# A nanobody against an MTH1187 family thiamine-binding protein

The target, from a Gemmatimonadota bacterium, possibly one domain of the protein: MLFNVTMIPIGAGDNLTEPIAAVVRRIADSGLSYQLTGTSTLIEGEWREVMPLLEACVNELAERHPRVYASITIDHHPGKTDRIREAVQNVEEALGREVRTEP

The starting nanobody: EVQLAESGGGLVEPGGSLRLSCAASGRIFFIYYMGWGRQAPGKQRELVATIFFDGFIIYVDSVKGRFTISRDNAKNTVYLQMNSLKPEDTAVYYCNAVFVTSGGDYYESWGQGTQVTVSS

Predicted complex (target, then binder):
Amino acid sequence: MLFNVTMIPIGAGDNLTEPIAAVVRRIADSGLSYQLTGTSTLIEGEWREVMPLLEACVNELAERHPRVYASITIDHHPGKTDRIREAVQNVEEALGREVRTEP
Amino acid sequence: EVQLAESGGGLVEPGGSLRLSCAASGRIFFIYYMGWGRQAPGKQRELVATIFFDGFIIYVDSVKGRFTISRDNAKNTVYLQMNSLKPEDTAVYYCNAVFVTSGGDYYESWGQGTQVTVSS
């Protein structure tokens, strides 16, 4: 499954970069395939792997923010995996160099 | 630096209407939400209406059916149409946004506020 995730902490400060970086670090430490976009995070994995991770991310933000808004969209294509890596690899082949896929 | 500029406040009779506007300007890469809070004298600030990047809208119960939030993404502007105004709607109304700058930093910002007064 491919998950497109945006999490927005609300109501506890003017600088949100550190809380958002902490969420990204948790996703990175999970061992799941992921990619930051300019506005969201793509995660590839099974429902039972990804949804507990996302719950933990929401709970971490909620420790310091009175409100968290999360948007999650799912593209499920049975029998297809590694879709994030394949997209990056195709661009790297076109460019003739390695492309940075993490912050 | 990102600035939020509110306009459209004023004095109106009960049952009247006002339209508030808030324009965001500066080095903005993406706006995650824009919305409105209000603070009446002697009370805590409350969120009134929010429109998120994906089009989801939330209102506080006391304004449902009377207030409508909308946006113009090309202008980074949010509007609050306030109909059937009541004396209890009297407050300073603040624009609020969460965004990421072109430099990659994330902020929540509030405007300076616009006064709305509903009295006969």
């Amino acid at each position: 499954m491919l998950f497109n995730v945006t999490m927005i902490p609300i109501g506890a400060g003017d600088n949100l970069t550190e809380p958002i970086a902490a969420v990204v670090r948790r996703i990175a430490d999970s061992g799941l395939s992921y990619q930051l976009t300019g506005t969201s995070t793509l995660i590839e994995g099974e429902w039972r792997e990804v949804m507990p991770l996302l719950e933990a991310c929401v709970n971490e933000l909620a420790e310091r923010h009175p409100r968290v808004y999360a948007s999650i969209t799912i593209d499920h294509h049975p029998g297809k995996t590694d879709r994030i890596r394949e997209a990056v690899q195709n661009v790297e082949e076109a460019l003739g160099r390695e492309v940075r896929t993490e912050p | 630096e990102v600035q939020l500029a509110e306009s459209g406040g004023g004095l109106v009779e009960p049952g009247g209407s006002l339209r508030l506007s808030c324009a965001a300007s500066g080095r903005i890469f993406f706006i995650y939400y824009m919305g409105w809070g209000r603070q009446a004298p002697g009370k805590q600030r409350e969120l009134v209406a929010t429109i998120f990047f994906d089009g989801f809208i939330i209102y506080v119960d006391s304004v449902k059916g009377r207030f409508t939030i909308s946006r113009d993404n090309a202008k980074n502007t949010v509007y609050l149409q306030m109909n059937s105004l009541k004396p209890e709607d009297t407050a300073v109304y603040y624009c609020n946004a969460v965004f990421v700058t072109s430099g990659g930093d994330y902020y929540e910002s509030w405007g300076q506020g616009t006064q709305v007064t509903v009295s006969s």

The site spanned a strand surface (target Thr6, Ile8, Ile10, Arg67, Tyr69 and Ser71), the Gly38–Thr39 loop, and a loop running from Gly11 into the helix bearing Leu16, Thr17 and Ile20. The binder's CDR1 and CDR2 covered the strands and the Thr39 loop, while CDR3 followed the other loop into the helix. Numbering is sequential along each chain, not by an antibody scheme.

All structures and binding outcomes here were computed, and none was measured. Each trial was built on and compared with the best design so far, called the reference.

## The loops and helix flanking the strands

Trial 1 changed phenylalanine 30 to tryptophan, where the binder packed against target Thr39. The model found the variant about as likely to bind, and the reference stood. Tryptophan made the same contact, so its larger ring apparently added little.

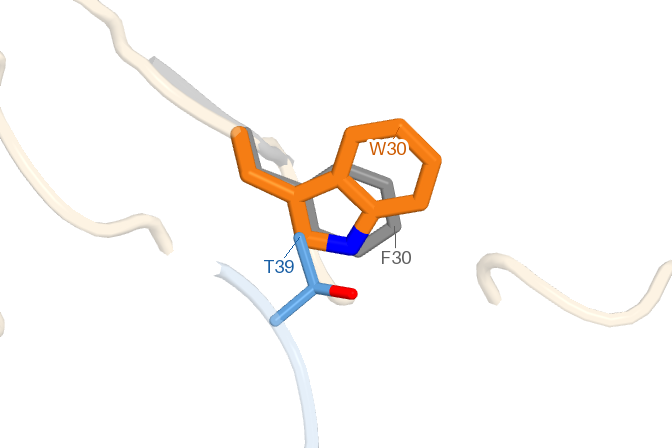
Phenylalanine 30 to tryptophan beside Thr39, with the old side chain gray, the new one orange and target residues blue. Dashes in these pictures mark polar contacts in a single prediction; a bond that most other predictions lack is treated as absent in the text.

Trial 2 took tyrosine 107, which lay against target Asp14 and Asn15, to proline. By the model, this was less likely to bind, and it could not be placed with confidence. Proline removes the aromatic ring and restricts the backbone, either of which could have unsettled CDR3.

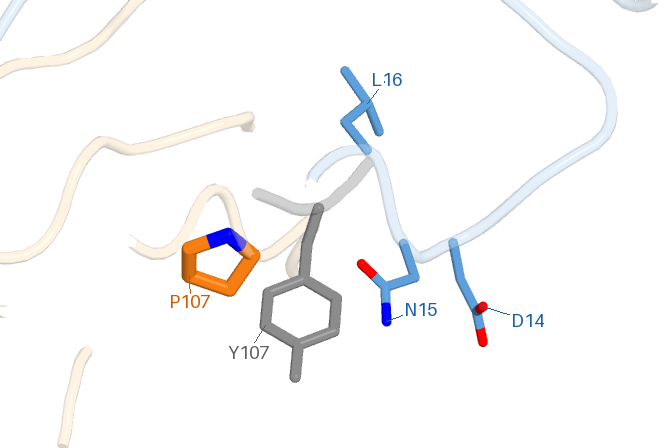
Tyrosine 107 to proline, with target Asp14, Asn15 and Leu16.

Trial 3 combined valine 98 to isoleucine with valine 100 to lysine. Val98 touched target Ile8 and Leu16, while Val100 had no lasting contact. The pair was more likely to bind, by the model, and became the reference. Ile98 also reached target Ile10 and Lys100 hydrogen-bonded to the target's Gly38 backbone, although binder Tyr33 lost contact with Ile8. Fuller hydrophobic packing or the new bond could have been responsible.

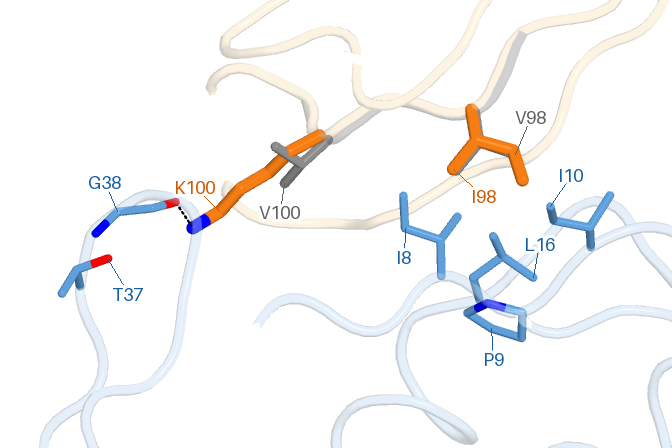
Valine 98 to isoleucine and valine 100 to lysine, with target Ile8, Ile10, Leu16 and Gly38.

Trial 4 paired phenylalanine 30 to isoleucine with tyrosine 106 to arginine. Phe30 rested on target Thr39; Tyr106 packed against target Leu16, Thr17 and Ile20 and used its backbone to bond to that helix. The model judged the result far less likely to bind and gave no reliable pose. Arginine's charge may suit that largely hydrophobic patch poorly, but two aromatic rings went at once.

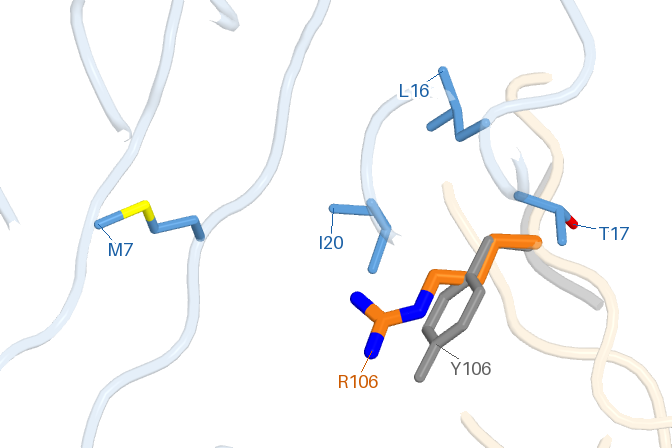
Tyrosine 106 to arginine, with target Leu16, Thr17 and Ile20.

Trial 5 changed glutamate 108 to histidine. The glutamate touched target Leu16, bonded to the Gly11 backbone and paired main chains with Asp14. Binding became more likely in the model, making this the reference. His108 kept only the main-chain pairing, and binder Tyr107 lost its contact with Asp14. The shrinking contacts did not explain the gain, though removing a negative charge near Asp14 might.

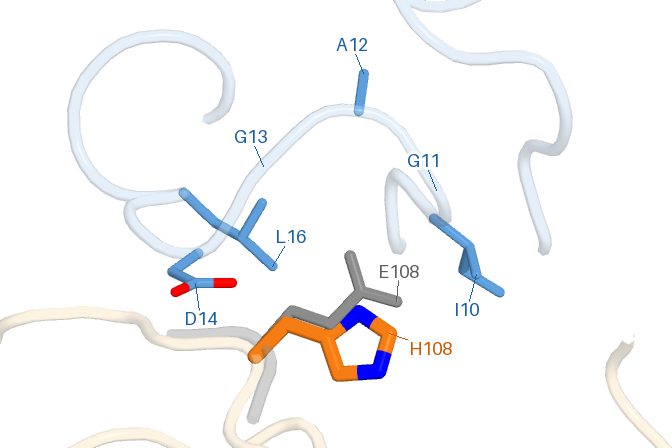
Glutamate 108 to histidine, with target Gly11, Asp14 and Leu16.

## Around target Ile8, Ile10 and Thr39

In trial 6, tyrosine 33, which packed on target Ile10, went to methionine. This variant was more likely to bind, by the model, and took over as the reference. Met33 touched the same residue, so the contacts offered no explanation; perhaps a flexible chain fitted the branched isoleucine more comfortably.

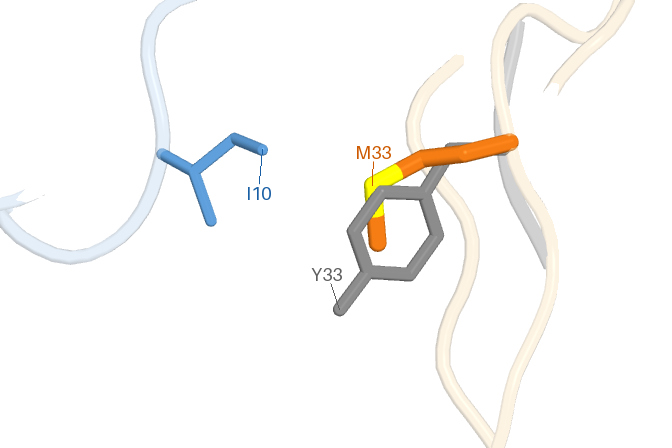
Tyrosine 33 to methionine, with target Ile10.

Trial 7 changed phenylalanine 30 to serine, again at the contact with target Thr39. The model rated it less likely to bind. Serine only grazed target Gly38 and Thr39, and binder Tyr32 lost its bond to the Thr39 backbone. A large ring here probably helped hold CDR1 against that loop.

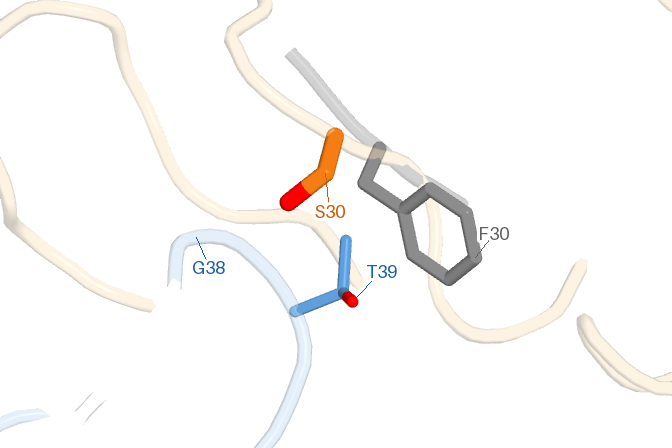
Phenylalanine 30 to serine, with target Gly38 and Thr39.

Trial 8 took isoleucine 98, then packed against target Ile8 and Leu16, to asparagine. Predicted binding became far less likely. Asn98 kept Ile8 and bonded to the target's Pro9 backbone but lost Leu16. Binder Tyr107 regained target Asp14, and His108 bonded to the target's Gly11 backbone. These additions apparently could not repay the cost of placing an amide among hydrophobic side chains.

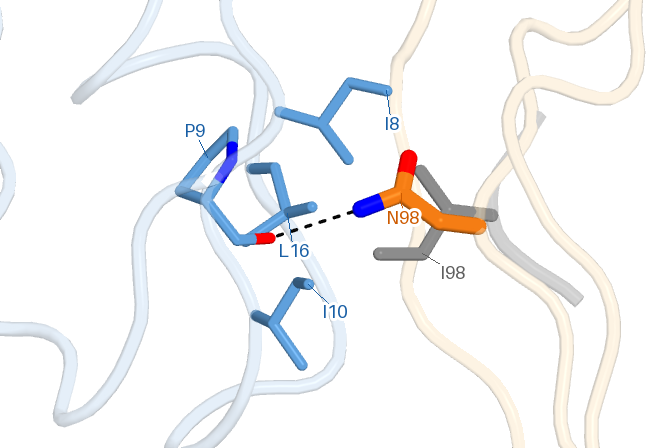
Isoleucine 98 to asparagine, with target Ile8, Pro9 and Leu16.

## The Asp14–Thr17 edge

Trial 9 changed histidine 108, paired through its backbone with target Asp14, to asparagine. By the model, the likelihood of binding hardly moved, and histidine stayed. Asn108 kept the pairing and packed on target Asp14 and Leu16, while binder Thr50 gained a bond to target Arg67. That another neutral polar residue served equally well fitted the idea that glutamate's charge had been a liability.

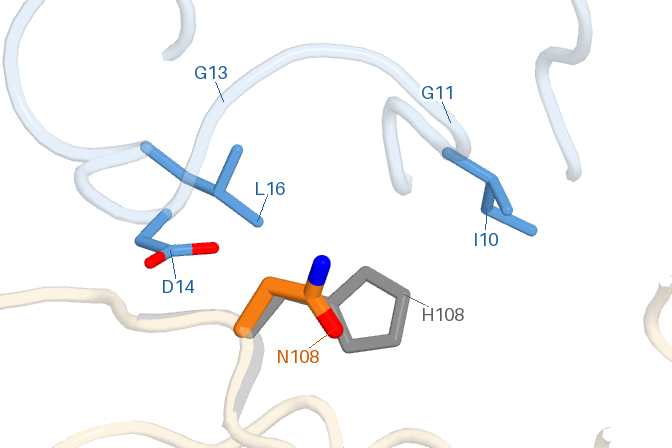
Histidine 108 to asparagine, with target Asp14 and Leu16.

Trial 10 took aspartate 105, hydrogen-bonded to target Thr17, to glycine. The model made this far less likely to bind, with no dependable pose. Glycine cannot supply a side-chain bond, and its flexibility may also have loosened the loop beside binder Tyr106.

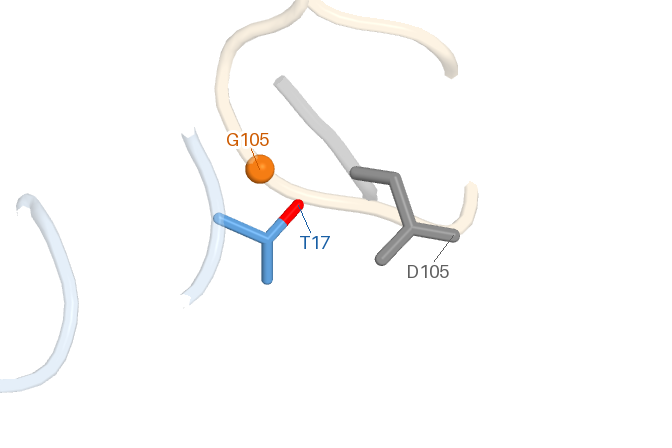
Aspartate 105 to glycine, overlaid on the earlier design's pose, with target Thr17.

## The strand face and the neighbouring loop

Trial 11 changed phenylalanine 52 to methionine, at a position touching target Ile8, Ile10 and Tyr69. The variant was about as likely to bind, by the model, and was not adopted. Met52 retained only Tyr69, and binder Met33 lost Ile10 as well. The contacts did not explain why so little changed.

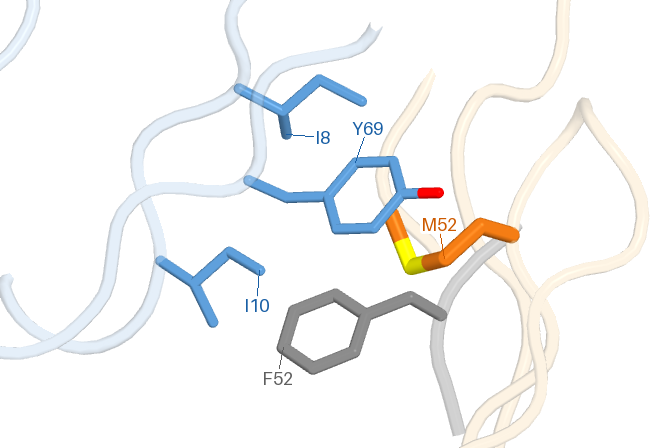
Phenylalanine 52 to methionine, with target Ile8, Ile10 and Tyr69.

In trial 12, tyrosine 32 went to aspartate. Tyr32 packed on target Thr6, Ile8 and Thr39 and bonded to the Thr39 backbone. Binding was far less likely in the model, which found no convincing pose. A short, charged side chain presumably could neither cover Ile8 nor bridge to the loop.

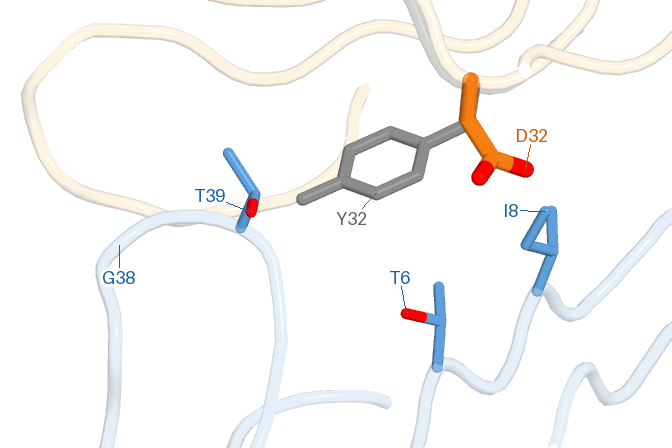
Tyrosine 32 to aspartate, overlaid on the earlier design's pose, with target Thr6, Ile8 and Thr39.

Trial 13 combined aspartate 54 to glutamine with tyrosine 107 to histidine. Asp54 bonded to target Tyr69 and Ser71 and packed on Tyr69; Tyr107 rested on target Asn15. Together they were less likely to bind, by the model. Gln54 kept only the Ser71 bond, His107 merely brushed the target loop, and binder Phe52 lost target Ile8. Either substitution could have caused the decline.

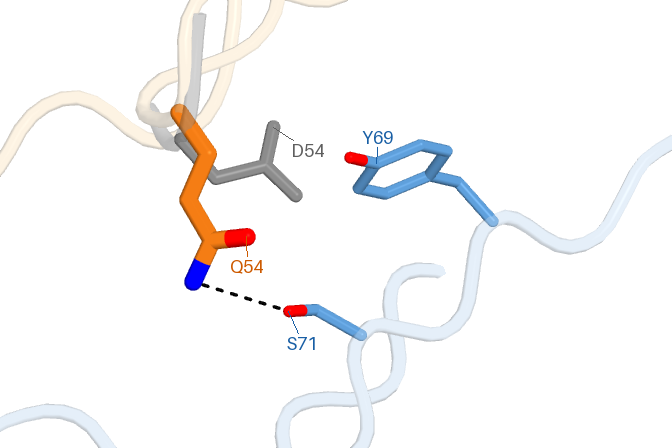
Aspartate 54 to glutamine, with target Tyr69 and Ser71.

Trial 14 changed tyrosine 107 to aspartate, at the same contact with target Asn15. The model considered it far less likely to bind and left the pose uncertain. As with proline, the loss of the ring may have mattered, here perhaps compounded by repulsion from target Asp14.

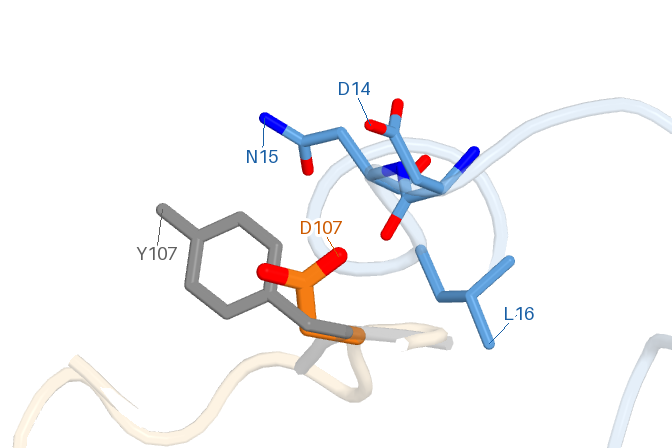
Tyrosine 107 to aspartate, overlaid on the earlier design's pose, with target Asp14, Asn15 and Leu16.

Trial 15 took aspartate 54, the partner of target Tyr69 and Ser71, to glutamate. The predicted likelihood of binding was essentially unchanged, so aspartate remained. Glu54 preserved the bonds and packing, although binder Phe52 and Phe53 lost target Ile8. A carboxylate of either length seemed able to serve these hydroxyls.

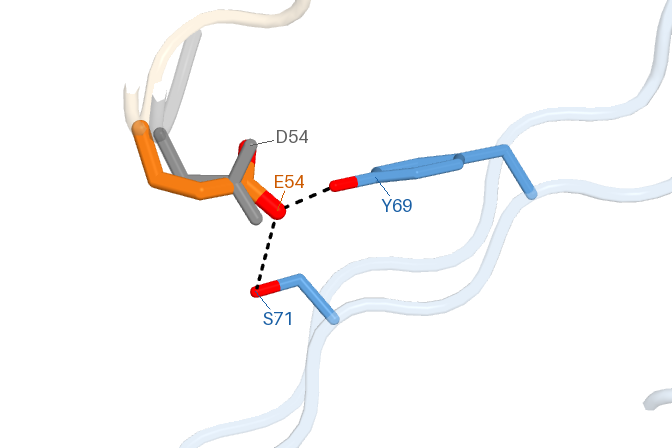
Aspartate 54 to glutamate, with target Tyr69 and Ser71.

Trial 16 paired phenylalanine 53 to asparagine with tyrosine 106 to tryptophan. Phe53 covered target Thr6, Ile8 and Ser71, while Tyr106 held the target helix at Leu16, Thr17 and Ile20. By the model, the pair was far less likely to bind. Trp106 kept the helix contacts except the main-chain pairing with Thr17, whereas Asn53 made no lasting contact. Binder Phe52 and Asp54 also lost packing on target Ile8 and Tyr69, respectively. That pointed toward position 53, though neither substitution was tried alone.

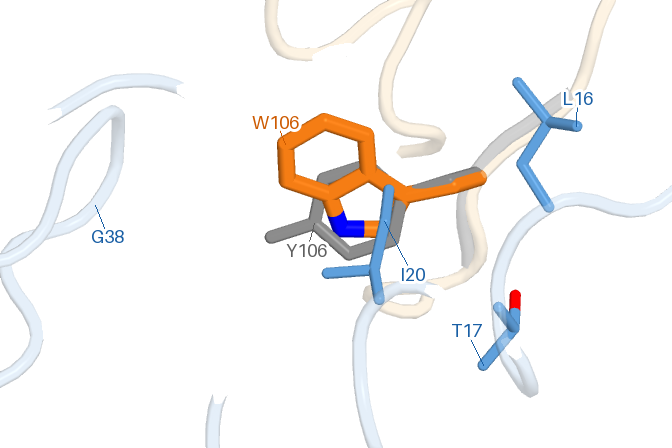
Tyrosine 106 to tryptophan, with target Leu16, Thr17 and Ile20.

Trial 17 combined aspartate 54 to isoleucine with histidine 108 to isoleucine. Asp54 bonded to target Tyr69 and Ser71, and His108 to the target's Asp14 backbone. The variant came out far less likely to bind in the model, without a trustworthy pose. Ile54 cannot make side-chain hydrogen bonds, and a branched Ile108 might disturb the backbone pairing, but their effects could not be separated.

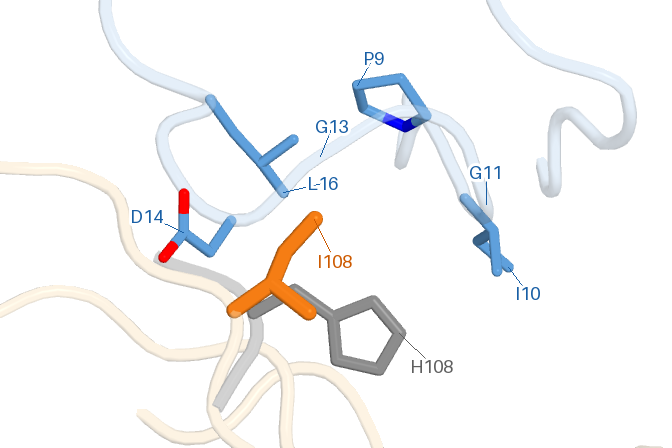
Histidine 108 to isoleucine, overlaid on the earlier design's pose, with target Gly11, Asp14 and Leu16.

## The interface as a whole

The best design was the reference from trial 6, carrying Met33, Ile98, Lys100 and His108. By the model, it was far more likely to bind than the start, and its interface was confidently predicted.

Its sequence: EVQLAESGGGLVEPGGSLRLSCAASGRIFFIYMMGWGRQAPGKQRELVATIFFDGFIIYVDSVKGRFTISRDNAKNTVYLQMNSLKPEDTAVYYCNAIFKTSGGDYYHSWGQGTQVTVSS

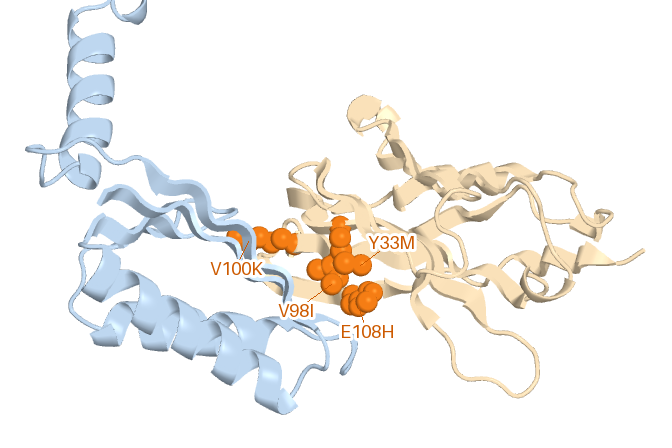
The final complex, with the target pale blue, the binder pale orange and side chains that differ from the start as orange spheres.

The predictions favored hydrophobic cover for target Ile8, Ile10 and Leu16, supplied by binder Tyr32, Met33, Ile98 and probably Phe53, with phenylalanine or methionine at 52. Near the target's Gly38–Thr39 loop, they favored a large aromatic at 30; Lys100 bonded there too, but its benefit was never separated from that of Ile98. Target Tyr69 and Ser71 suited a carboxylate at 54. Along the Asp14–Ile20 edge, the preferred arrangement was Asp105, tyrosines at 106 and 107, and histidine or asparagine at 108.

The substitutions to avoid, by the model, were small polar or charged residues at 30, 32 and 98, glycine at 105, proline at 107, and acidic side chains at 107 or 108, close to target Asp14.